User: The target is acetyl-CoA acetyltransferase from Paenibacillus.

Target sequence: MMNEPIQQQLQPLYQADPAMVQSVKSARDRVHDVARHCLNRPVRVHTMAGHVHEGVIVHVDDDHLYIRVTVHDQTRGFFNPLASAYAYNDVILPLVLYNLLAITLLYT

Starting nanobody, numbered sequentially: QLQLVESGGGLVQAGGSMRLSCAASGTISKKSMGWHRQAPGKQRELVAKIVFESTDYDDSVKGRFTISRDNTKNTVYLQMNSLKVEDTAVYYCAAIQIGYDQEEYWGQGTQVTVSS

A model of the two together, with the target as the first chain:
Amino acid sequence: MMNEPIQQQLQPLYQADPAMVQSVKSARDRVHDVARHCLNRPVRVHTMAGHVHEGVIVHVDDDHLYIRVTVHDQTRGFFNPLASAYAYNDVILPLVLYNLLAITLLYT
Amino acid sequence: QLQLVESGGGLVQAGGSMRLSCAASGTISKKSMGWHRQAPGKQRELVAKIVFESTDYDDSVKGRFTISRDNTKNTVYLQMNSLKVEDTAVYYCAAIQIGYDQEEYWGQGTQVTVSS
């Protein structure tokens, strides 16, 4: 009778500090706002891993922005020699919002 | 793994309209979707593409063709208006995975024949 499990006794192995959670959410929200204001505009994006991406933001969701990086037709096969012979000039990259250091407009 | 099936092709008179459909076996909301065509003796060429809300068209079809999609039905459409004999081709639906590893998925194609 006393051996029945009680679901209310389950405890997380890790619990984030509420203040830290709020700081992370605020930072994500700010990056998200900036990215949305740059929608369909050319930008340069720097990531925490040290990558630099230049292109046009085509979409933003809760966790990512999506940047179109334009590739010239002659360089598409050169960059990816097994790529289709068809002229897909654009590569769409998902960039995680939490990994972004800077978003800079290239032109107005 | 993603399968694409085109439908809606056939014979149509010049000046007419036709709507192609491409049913996908899985989620397309975060894929670059496109329509390509290949006329006899010619290279396959991009006709229209859509990624998120962004669309792009070959100059030869601008103002006549419209690409659209319904993510809830995993279906992509090509509305073709004011058809010309030059639009005669096999039309292929294509999907490209977003990211650096751009895996491509292709349908088997549907014939569009425009008679004058």

Reply: All structures and binding effects here are computational predictions, not experimental measurements.

User: What does S32E in the binder's CDR1 do?

Reply: It gives a predicted gain. S32 has no stable contact with the target, whereas E32 forms a salt bridge with target R68. The binder shifts and gives up some contacts, including its S54 hydrogen bond to R68, but the new charge pair likely outweighs them. This variant becomes the parent.

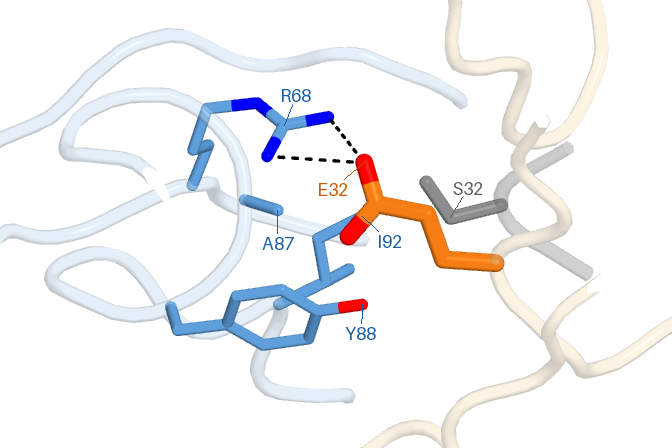
S32E is shown with the old side chain in gray, the new one in orange, and target R68, A87, Y88 and I92 in blue. Each close-up shows one of several predicted models, with close polar atoms joined by dashes; the text counts only contacts that most of the models share.

User: How about D56S in CDR2?

Reply: Computed binding is about the same. Neither aspartate nor serine holds a target contact here. The binder moves and its Q102 gains a hydrogen bond to target R76, without evident benefit, so the parent stays.

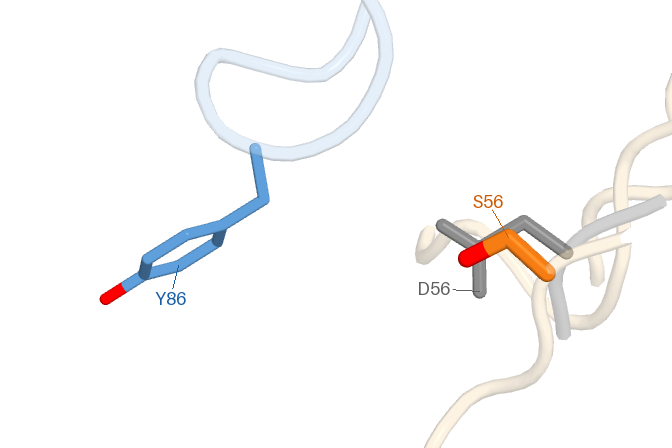
D56S is shown with target Y86.

User: What happens with G99V in CDR3?

Reply: Computed binding goes down. G99 makes a backbone-to-backbone hydrogen bond with target I92; valine loses it and rests against target P94 in a shifted pose. A side chain may keep the two backbones from meeting. G99 stays.

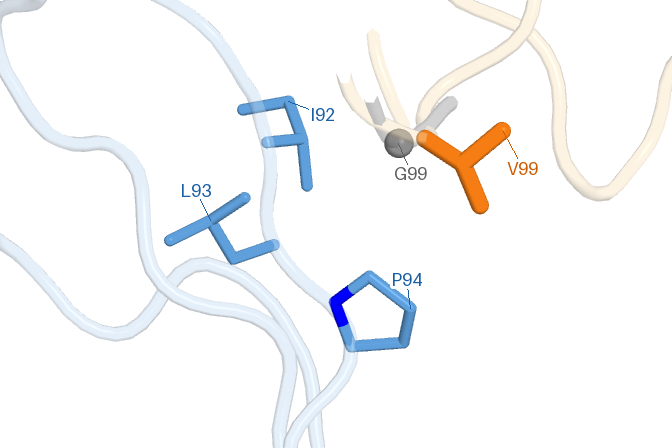
G99V is shown with target I92, L93 and P94.

User: And its neighbour, with I98Y?

Reply: That is a predicted loss, so it is dropped. I98 sits against target I92, but the tyrosine variant cannot be placed reliably on the target, leaving no contacts to explain the result.

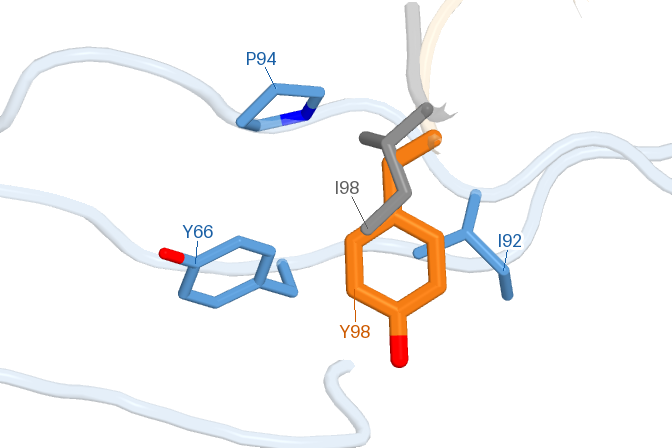
I98Y appears with target Y66, I92 and P94.

User: What does I96M do, earlier in CDR3?

Reply: It leaves computed binding essentially unchanged. I96 only grazes target A87, while methionine lies against target F78 as the binder shifts. That nonpolar contact brings no clear advantage, and I96 stays.

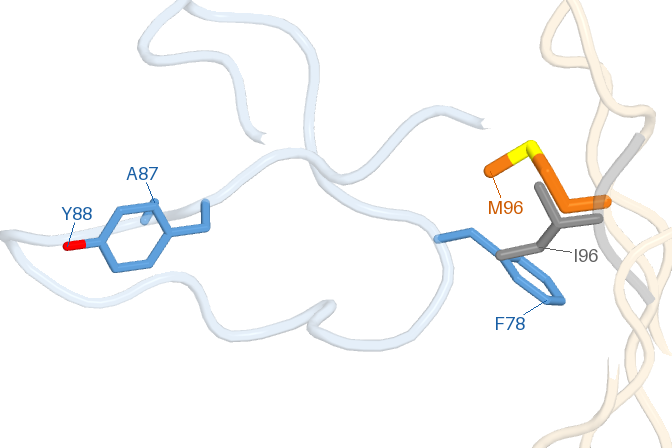
I96M is shown with target F78, A87 and Y88.

User: How does K30L in CDR1 fare?

Reply: The predicted loss is large. K30 lies against target Y66 and hydrogen-bonds to it, whereas the leucine variant has no dependable pose. Leucine lacks both the charge and the hydrogen-bonding tip of lysine, which may be the cause. The parent keeps K30.

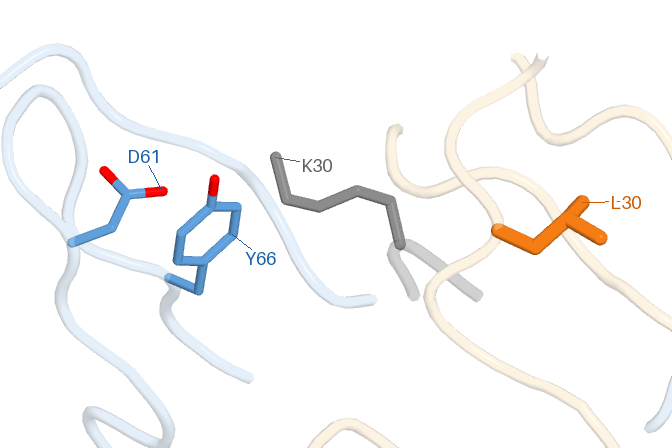
K30L appears with target D61 and Y66.

User: Back in CDR3, what about I96L?

Reply: Computed binding holds level. The faint contact of I96 with target A87 disappears, and leucine finds no lasting partner. Binder K30 gains a salt bridge with target D61 in the altered pose, but the substitution is not kept.

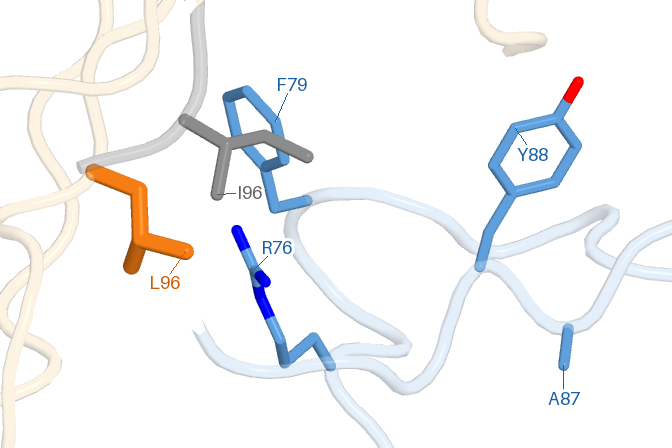
I96L is shown with target R76, F79, A87 and Y88.

User: What does G99D do?

Reply: It brings a predicted loss and is dropped. Like valine, aspartate gives up the backbone hydrogen bond to target I92, and it only brushes target P94. As the binder moves, its I98 reaches target Y66, but its E53 loses a hydrogen bond to target H59. Nonpolar and charged replacements behave alike, suggesting that glycine's small size or flexibility matters.

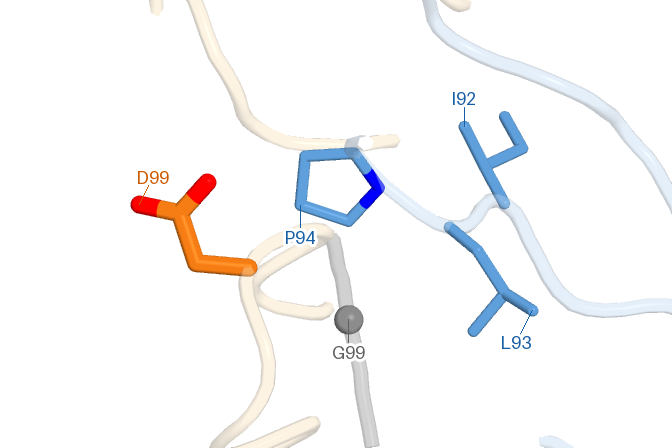
G99D appears with target I92, L93 and P94.

User: And I98F?

Reply: Computed binding goes up. Where isoleucine touches only target I92, phenylalanine spans target Y66, I92 and P94, and the shifted pose pairs binder K30 with target D61. The broad ring seems to suit this nonpolar patch. Tyrosine has the same ring, so its hydroxyl may account for the earlier loss. I98F joins S32E in the parent.

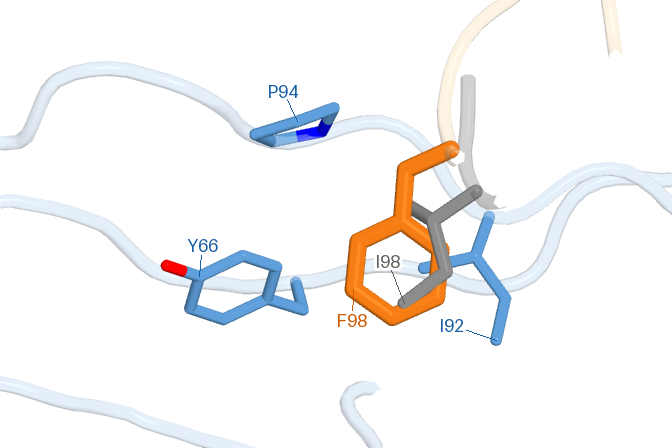
I98F is shown with target Y66, I92 and P94.

User: What about E104P, late in CDR3?

Reply: The result is a predicted gain. E104 lies against target F78, while proline lightly touches target Y86. The pose changes: binder K49 gains a salt bridge with target D90, binder S54 replaces F52 against target V58, and binder Q102 leaves target D90 and V91. Proline's own contact explains little; it may help by restricting the loop's shape. E104P is carried forward.

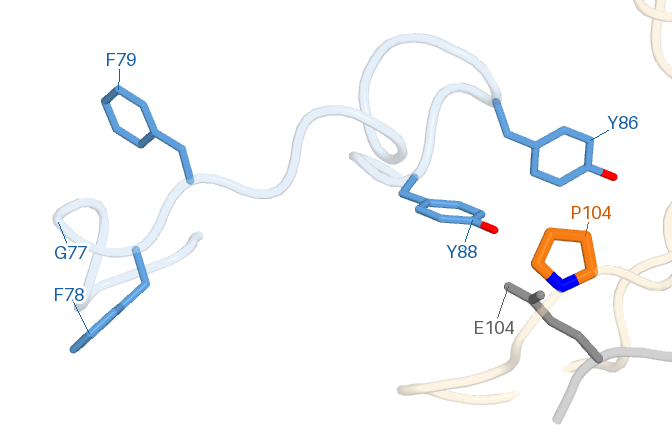
E104P appears with target residues including F78, Y86 and Y88.

User: How does V51F in CDR2 compare with that parent?

Reply: Computed binding rises. Valine touches target V58 and I92; phenylalanine keeps both and adds target H59 and Y66, probably filling the surface more completely. In the adjusted pose, binder E32, L46 and K49 gain contacts with target I92, Y88 and the D90 backbone, respectively. Binder F52 leaves target Y66, and binder E53 loses its hydrogen bond to target H59. V51F enters the parent.

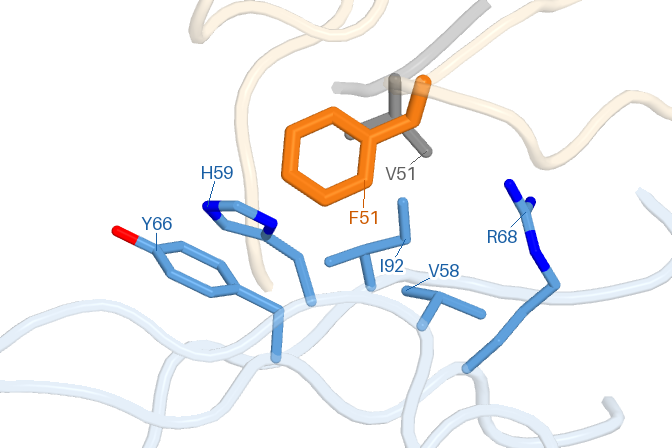
V51F is shown with target V58, H59, Y66, R68 and I92.

User: What happens with G99F?

Reply: There is a predicted loss, so G99 stays. The backbone hydrogen bond to target I92 disappears again, and the ring hardly reaches target V91. Binder Y100 also comes away from target L93, and binder P104 from target Y86. The bulk apparently offers nothing to replace the backbone pairing.

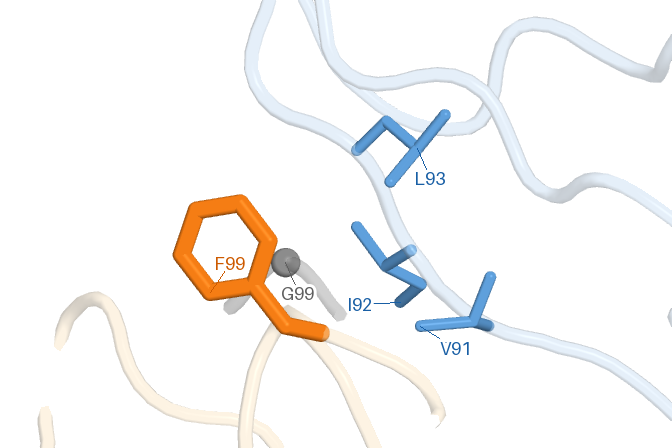
G99F appears with target V91, I92 and L93.

User: And F52S in CDR2?

Reply: Computed binding barely changes. F52 rests on target H59, and serine keeps that contact while adding a hydrogen bond to it. The bond may offset the smaller surface, so the ring looks dispensable. The parent remains as it is.

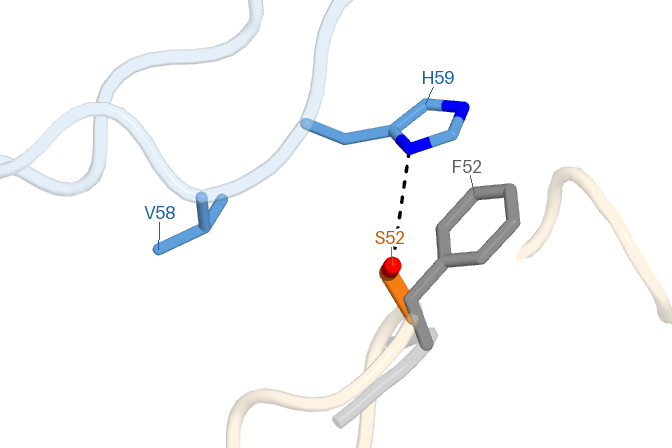
F52S is shown with target V58 and H59.

User: What does I96T do?

Reply: Computed binding goes down sharply. In this parent I96 sits against target Y88, and threonine does too. Elsewhere, binder H36 loses its hydrogen bond to target Y88, binder K49 its bond to the target D90 backbone, and binder W106 its contact with target Y86, although binder K30 gains a salt bridge with target D61. Since methionine and leucine are tolerated in an earlier parent, a smaller, more polar residue may unsettle the surrounding packing. I96 is kept.

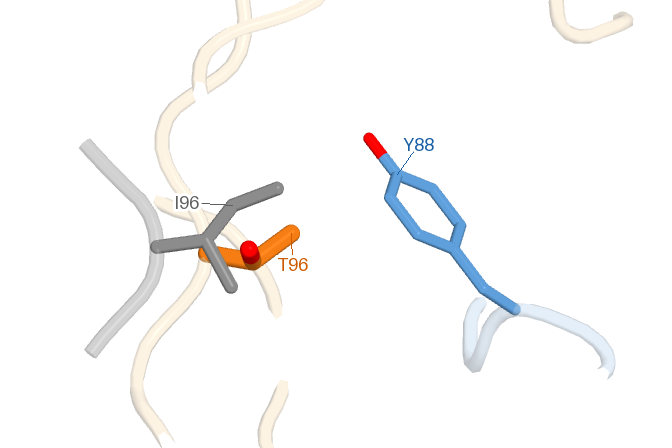
I96T appears with target Y88.

User: How about D101Y in CDR3?

Reply: No real change in binding is predicted. D101 has a backbone hydrogen bond to target N80 and touches target P81, while tyrosine merely skims target D73. Binder K49 also loses its bond to the target D90 backbone. The contacts do not explain why this costs so little. D101 stays.

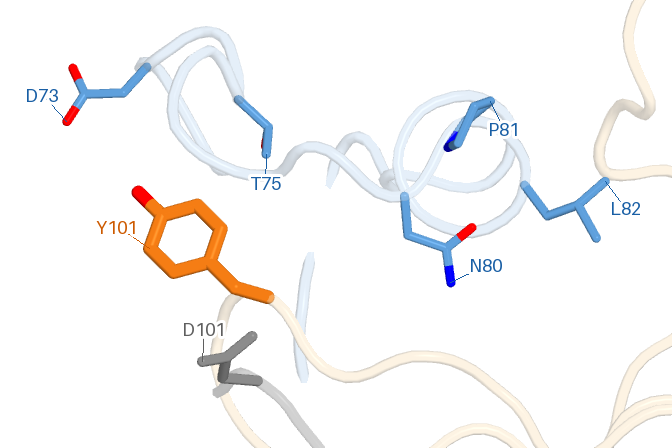
D101Y is shown with target D73, T75, N80, P81 and L82.

User: What about K49Y in CDR2?

Reply: It causes a large predicted loss. Although close to the positive target R68, K49 holds target D90 through a salt bridge and a hydrogen bond to its backbone. Tyrosine hydrogen-bonds to R68 instead. The binder shifts, its E32 loses the R68 salt bridge, and its H36 leaves target Y88. New contacts from binder K30, F52 and E53 apparently cannot make up for these losses, and K49 stays.

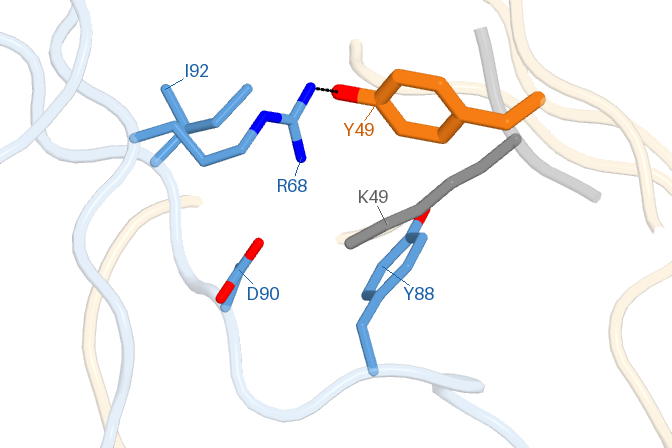
K49Y appears with target R68, Y88, D90 and I92.

User: Which design is best overall?

Reply: S32E+V51F+I98F+E104P, with a large predicted gain over the start and a confidently modelled interface.

Final sequence: QLQLVESGGGLVQAGGSMRLSCAASGTISKKEMGWHRQAPGKQRELVAKIFFESTDYDDSVKGRFTISRDNTKNTVYLQMNSLKVEDTAVYYCAAIQFGYDQEPYWGQGTQVTVSS

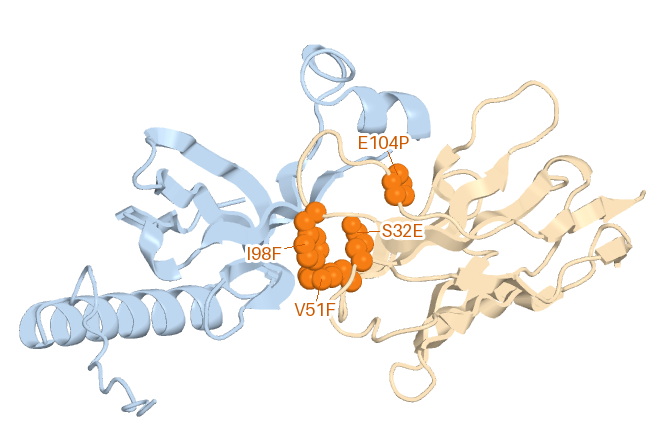
The final complex is shown with the target in pale blue, the binder in pale orange, and side chains that differ from the start as orange spheres.

User: What does this target want from a binder?

Reply: The predictions favor phenylalanine at binder positions 51 and 98, together covering target V58, H59, Y66, I92 and P94. They also favor complementary charges, with binder E32 facing target R68 and binder K49 facing target D90.

In CDR3, they favor G99 for backbone pairing with target I92, a sizeable nonpolar residue at 96 beside target Y88, and proline at 104 near target Y86. Binder framework residues H36, L46 and W106 help cover those two tyrosines. Binder positions 52, 56 and 101 each tolerate the one substitution tried.

The changes to avoid, on these predictions, are a side chain at 99, tyrosine at 98 or 49, threonine at 96, and leucine in place of K30, even though that lysine has no steady contact in the final model.